The binder covers a largely nonpolar surface of a CheW-like domain-containing protein from Cyanophyceae, where strands and adjoining loops present leucine, isoleucine, proline and aromatic side chains, with charged residues among them. The binder is a helical minibinder of 64 residues. All structures here are predicted, and each effect comes from comparing computed interfaces rather than from measurement.

Target sequence: MSNSITVDRRFILTQVDRVTLVFPAHLVAETLLVERTRVLNLPFYDSAIAGCFHAGGKIVPLVSPAQFLGVQTNLMREFLTVVCLGESAEHLAGVGVLVDRLLGSRMGEKLFSMADSDRPTQEQLFEPKLFPKELFQPQRLHGLAA

Starting binder sequence: MSEAEVREYLRLARKIEEFGADIRGFMRKLGALFEDGLRWAEEHADESEDIRELAEILRRLLAR

This is the structural model for those sequences.
Amino acid sequence: MSNSITVDRRFILTQVDRVTLVFPAHLVAETLLVERTRVLNLPFYDSAIAGCFHAGGKIVPLVSPAQFLGVQTNLMREFLTVVCLGESAEHLAGVGVLVDRLLGSRMGEKLFSMADSDRPTQEQLFEPKLFPKELFQPQRLHGLAA
Amino acid sequence: MSEAEVREYLRLARKIEEFGADIRGFMRKLGALFEDGLRWAEEHADESEDIRELAEILRRLLAR
């Protein structure tokens, strides 16, 4: 018997400033620790587009959720923690989400049965709509004023 | 584009070419960055060596 009787979902818990950003595991392809010096600047995009990096033969765009969560983070750390999203993440497939750190993973059964007795601090479920599709359009290449 | 923006774009294009990476997912995800960039660079290629090099790299990347 799989975990289908209670809740079949695993969640990856992360920290972004004061927010616990909770990723349904099926959206996540992998998590990576990326040296900041390997991040290439992407000109002409919204500031939430932090750049891109090369991994596994692909170029991965990096986005910061901070402004959409209403928090402030500074990405000056030597290593950046990246949640790389997989094919089920809609318009974010192949995109890396920057978080401050990983907190661990939980089964849905444990979250439902135990979380009701413990009050999480500023917990938010990650959904791809957190990042509007327009975020991924270059802003200044073709006549767009700043 | 400013000279500084051209240099940043050129640095990005060089690194992507050096990696030999599959850029198809990148292009679908980030709009027409390289396609619009190539059109612009070809129109302005006689203005500087950096713009001419950018056009050459973008043309190679998009030909794949």

In the starting design, the binder's first helix lies along target L40, L42, F44 and H54. The loop that follows meets target G57, K58 and I59. The second helix faces target L42, Y45, I59, P61, A93 and F136, and the third reaches target Y45 and L141. Every swap is made in the binder. Each mutant is built on, and compared with, the best design so far, called the reference, which at first is the starting design.

The model says that E5D with L30S weakens the interface with the target. In the reference, E5 in the first helix rests on target F44 and forms a salt bridge with target R140. L30 in the second helix lies against target Y45, P61 and F136, and its backbone hydrogen-bonds to Y45. The mutant has no reliable predicted pose, so its contacts cannot be read. Serine is small and polar for so nonpolar a site, and aspartate has less reach than glutamate, but either swap could be responsible. Both are dropped.

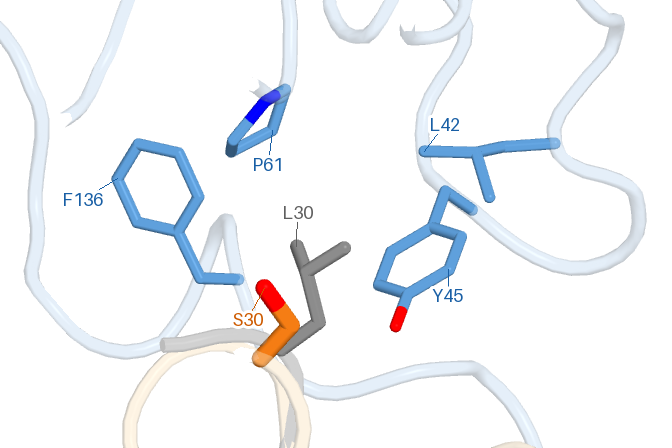
L30S beside target L42, Y45, P61 and F136, with the old side chain in gray, the new one in orange and target residues in blue. Here and below, any dashes link polar atoms that lie close in one sampled model; the description keeps to bonds found in a majority of the models.

Relative to the reference, K15R seems to leave predicted complex formation unaffected. Binder K15, in the first helix, lies against target L40, and arginine does the same. Both residues carry a positive charge on a long aliphatic stem, and that stem is probably what the leucine touches. The reference keeps its lysine.

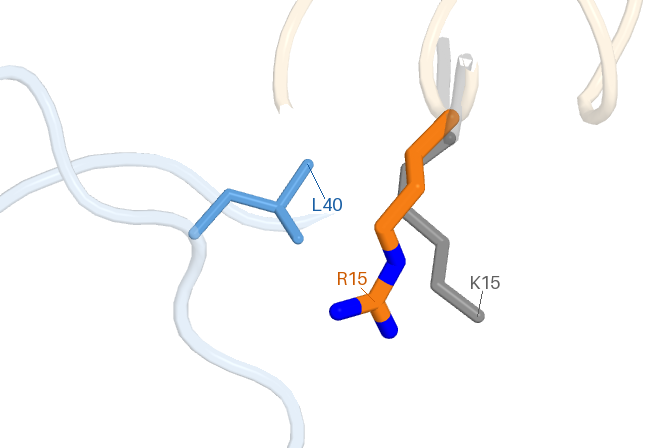
K15R with target L40.

F19E makes the computed interaction with the target weaker than that of the reference. Binder F19, late in the first helix, leans on target H54. Glutamate stays against the histidine and adds a hydrogen bond to it. Elsewhere, binder E8 meets target N41, while binder F26 loses touch with target L42. The new hydrogen bond apparently does not repay the loss of a broad nonpolar ring, and the swap is discarded.

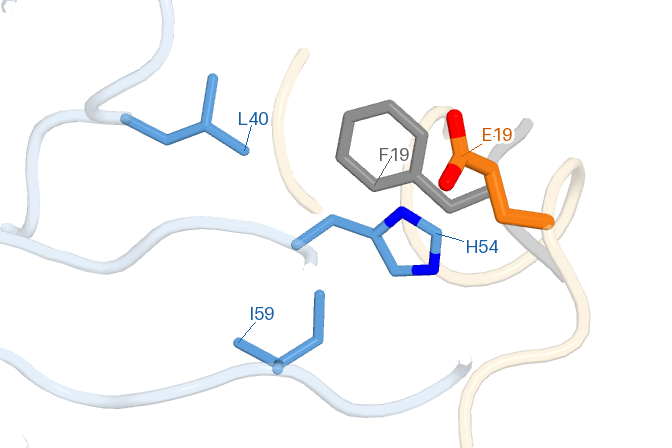
F19E with target L40, H54 and I59.

A21H is worth a look, because it impairs predicted binding. Binder A21 sits in the loop between the first two helices, against target K58 and I59. Histidine makes no lasting contact there, and binder F26 again parts from target L42. A plausible reading is that this close approach suits a methyl group and cannot seat a larger, more polar ring. Alanine stays.

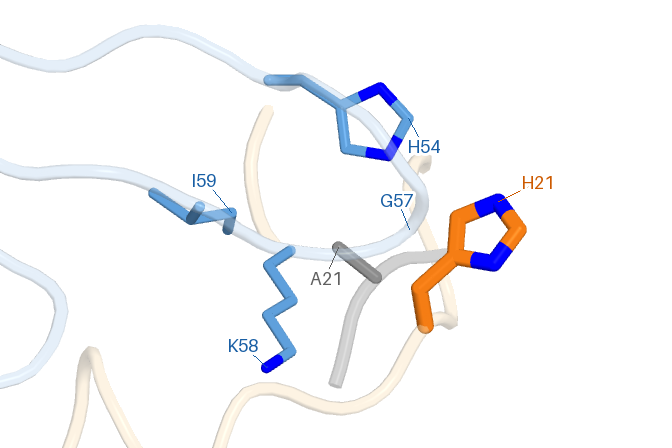
A21H with target H54, G57, K58 and I59.

With E5I in place, predicted binding stays about level. Isoleucine keeps the contact that binder E5 makes with target F44 but cannot form the salt bridge to target R140. Binder E8 now touches target N41, and binder F26 touches target C52. The salt bridge may be worth little, as is common for ion pairs exposed to water, or the added packing may offset its loss. The reference is unchanged.

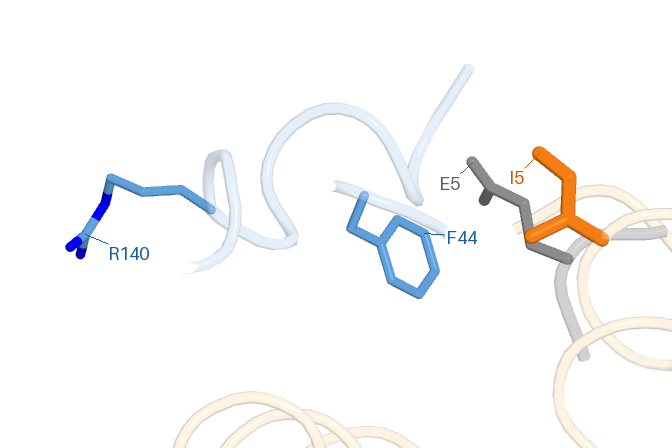
E5I with target F44 and R140.

The model says that L12R with F26W greatly weakens the interface. In the reference, L12 in the first helix rests on target L40 and L42, and F26 in the second helix rests on target L42 and I59. The model cannot place the mutant with any certainty. Arginine brings charge to a pair of leucines, and tryptophan may be too large for the neighboring site, but this mutant cannot separate the two effects. Neither swap is kept.

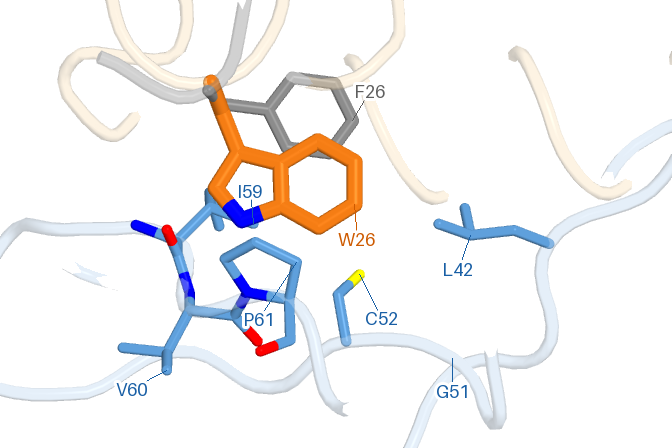
F26W with target L42, G51, C52, I59, V60 and P61.

Relative to the reference, L30M seems to favor complex formation in the prediction. Methionine keeps the leucine's contacts with target Y45, P61 and F136, although the backbone hydrogen bond to Y45 is not seen in this model. Nearby, binder F26 gains target P61 and binder K29 gains target F136. A longer, unbranched and more flexible nonpolar chain may fit among these rings better and let the second helix settle against them. The L30M mutant becomes the reference.

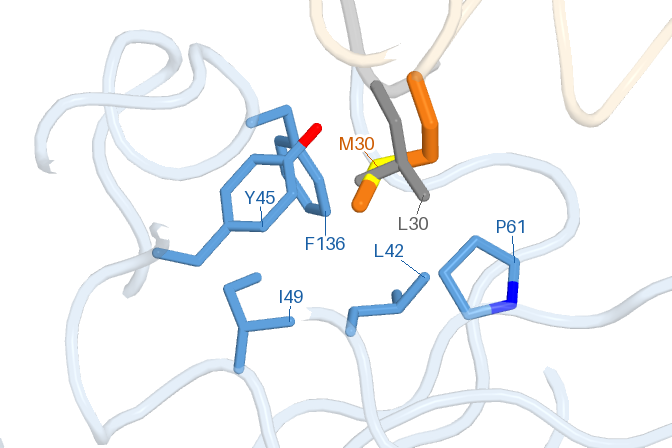
L30M with target L42, Y45, I49, P61 and F136.

Y9F with E17D makes the modelled interaction stronger than that of the new reference. Both positions are in the first helix. Binder residue 9 lies on target F44 with or without its hydroxyl, and residue 17 has no stable target contact as either acid. Binder M30 gains target I49, whereas binder F19 loses target L40 and I59 and binder A21 loses target K58. A less polar ring could suit F44, but the contacts do not clearly explain the gain, and neither swap is tested alone. Both are carried forward.

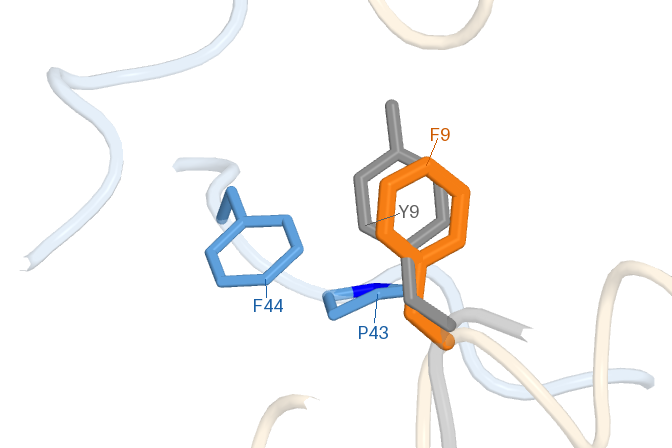
Y9F with target P43 and F44.

K29R with E43M is of interest, because the pair improves predicted binding. In the current reference, K29 in the second helix hydrogen-bonds to the backbone of target H91 and A93 and touches target V95. Arginine keeps the bond to A93 and lies against that residue, giving up the other contacts, while binder F26 registers a contact with target P61. Binder residue 43, in the third helix, stays clear of the target before and after. A guanidinium group is well suited to backbone carbonyls, but methionine could equally act through the binder's own fold, so the credit stays with the pair. Both swaps enter the reference.

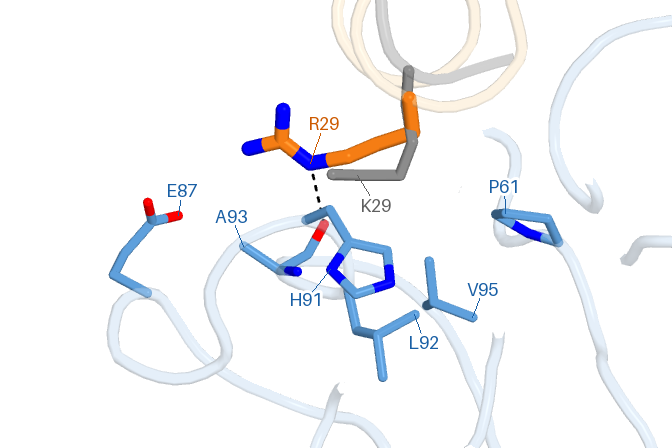
K29R with target P61, E87, H91, L92, A93 and V95.

With F26L in place, predicted binding falls sharply. Binder F26 spans target L42, I59 and P61, whereas leucine reaches I59 and P61 but not L42. Since the replacement is also nonpolar, the loss suggests that this site depends on the size and flat shape of the phenyl ring, which bridges a target loop and a target strand. Phenylalanine is retained.

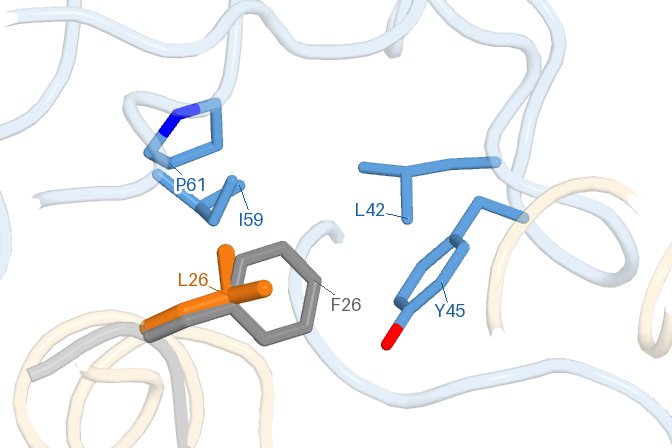
F26L with target L42, Y45, I59 and P61.

The model says that L12K severely weakens the interface. The contacts of binder L12 with target L40 and L42 give way to a complex with no dependable pose. The likely cause is the cost of burying a charged amine against leucines. This single swap shows that position 12 is sensitive in its own right, and it suggests that L12R could have sufficed to disrupt the earlier double mutant. Leucine remains.

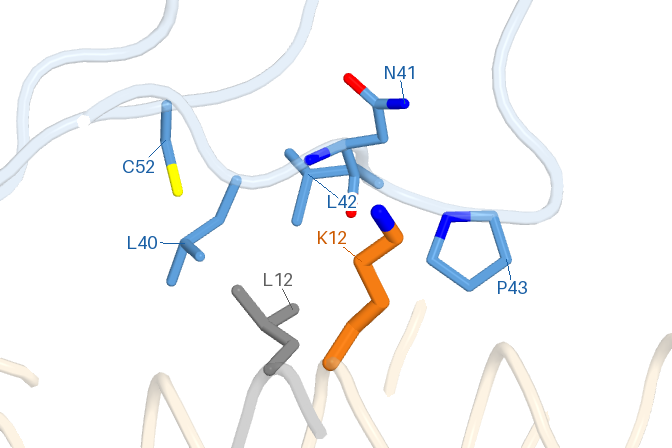
L12K with target L40, N41, L42, P43 and C52.

Relative to the reference, E5Y with L33W seems to disfavor predicted complex formation strongly. Tyrosine at binder position 5 stays on target F44 but lacks the salt bridge to target R140. Binder L33, in the third helix, fits among target F44, Y45 and L141, whereas tryptophan keeps F44 and trades the others for target P138. The hydrogen bond from binder E8 to target N41 also disappears. Because E5I gives up the same salt bridge without a clear penalty, suspicion falls on the bulky tryptophan, though the tyrosine ring may contribute too. The pair is set aside.

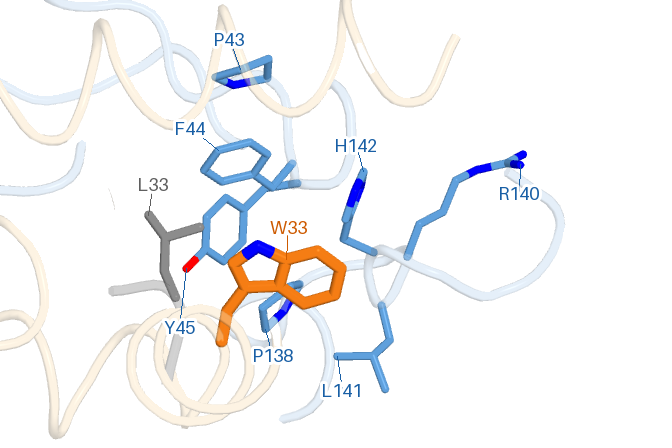
L33W with target P43, F44, Y45, P138, R140, L141 and H142.

F26V with G31D makes the computed interaction much weaker than that of the reference. Valine at binder position 26 retains only target I59, losing L42 and P61. Binder G31, in the loop after the second helix, just grazes target F136, Q137 and P138, and aspartate finds no consistent partner. Binder R29 no longer lies against target A93, and binder M30 loses both target I49 and its backbone bond to target Y45. The result agrees with F26L in suggesting that a smaller side chain underfills the site, but replacing a flexible glycine may also disturb the loop. Neither swap is adopted.

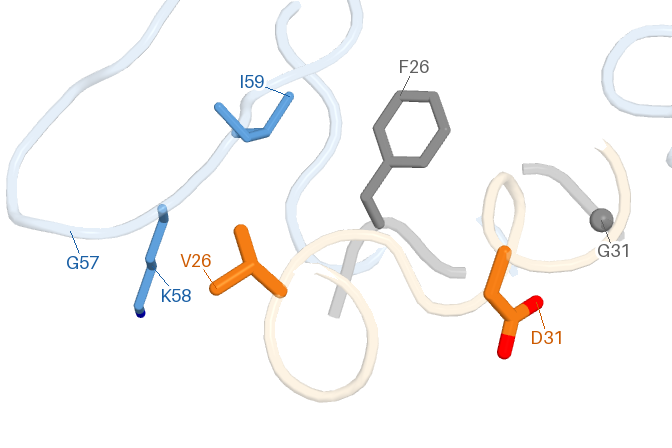
F26V and G31D with target G57, K58 and I59, with the old binder laid onto the new pose.

F19N merits a look, because it impairs predicted binding. Asparagine remains against target H54, as binder F19 does, and binder F9 picks up target P43, so no lost contact explains the decline. Together with F19E, the result suggests that the position prefers a large nonpolar or aromatic surface to a polar group, whether charged or neutral. The reference keeps F19.

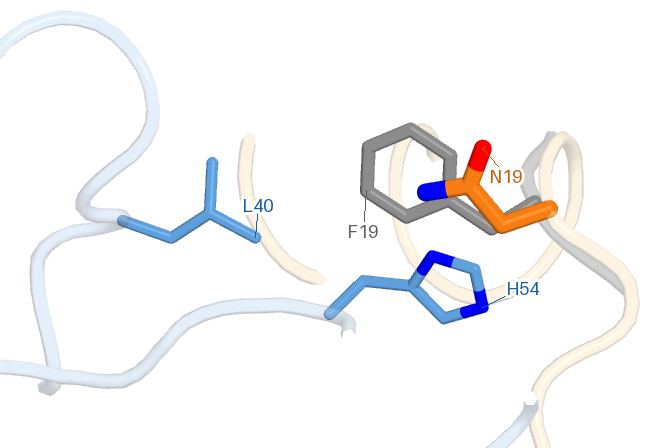
F19N with target L40 and H54.

With D36W in place, predicted binding falls. Binder D36, in the third helix, touches target L141, and tryptophan keeps that contact while extending to target L144. The contacts alone do not account for the outcome. The large ring may fit awkwardly at the rim of the interface, or the aspartate may be useful for its charge. Aspartate stays.

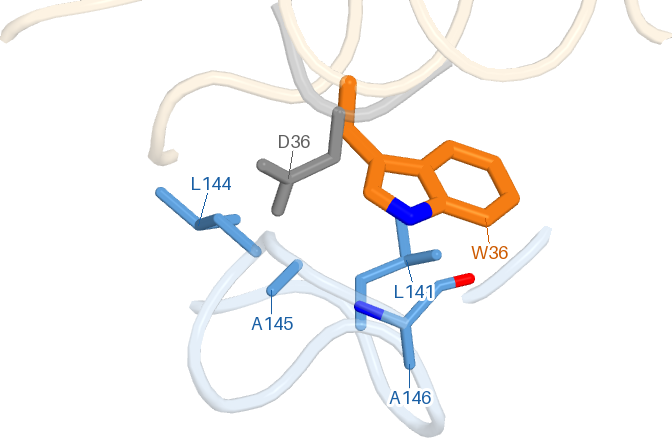
D36W with target L141, L144, A145 and A146.

The model says that D22Y weakens the interface. Binder residue 22, in the loop before the second helix, forms a backbone-to-backbone hydrogen bond with target G57 both before and after the swap, and binder E8 gains target P43. The cause is not evident from these contacts. Aspartate often caps the start of a helix, so tyrosine may leave this loop less well organized. The swap is not kept.

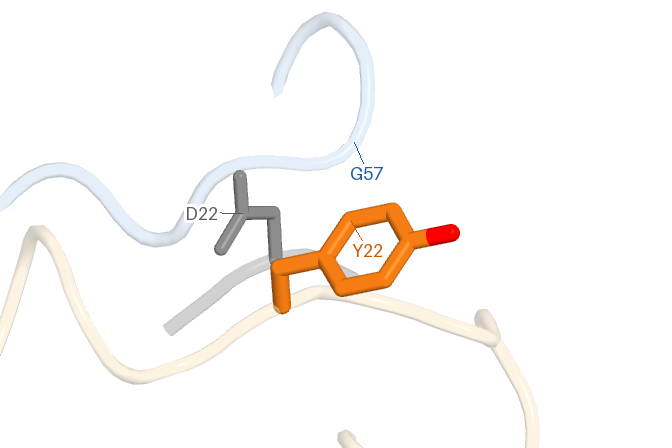
D22Y with target G57.

The best design overall is the reference reached with K29R and E43M, which also carries Y9F, E17D and L30M. Its interface is modelled with confidence, and it is predicted to bind far better than the starting design.

Final binder sequence: MSEAEVREFLRLARKIDEFGADIRGFMRRMGALFEDGLRWAEMHADESEDIRELAEILRRLLAR

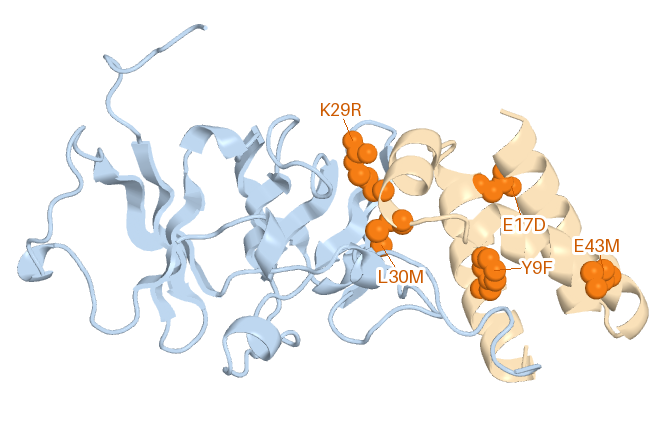
The final complex, with the target in pale blue, the binder in pale orange and the side chains that differ from the start as orange spheres.

For this target, the predictions favor a closely fitted nonpolar core. They favor leucine at binder position 12 against target L40 and L42, phenylalanine at 26 across target L42, I59 and P61, and methionine at 30 among target Y45, I49, P61 and F136. L30M is the only gain traced to a single swap. Around this core, they favor phenylalanine at binder position 19 beside target H54, a small alanine at 21 against target I59, and aspartate at 22 and 36. Leucine at 33, against target F44, Y45 and L141, is the safer choice, although its replacement is tested only in a pair. Likewise, binder F9 on target F44 and binder R29 at the backbone of target A93 are supported only together with their companion swaps, E17D and E43M.

The predictions leave some freedom at binder position 5, which accepts glutamate or isoleucine, and at 15, which accepts lysine or arginine. They disfavor positive charge at 12, a smaller side chain at 26, polar replacements at 19, and bulky rings at 21, 22, 36 and probably 33. An added hydrogen bond or a wider contact does not by itself improve predicted binding, which appears to depend more on matching the size and polarity of each side chain to its site.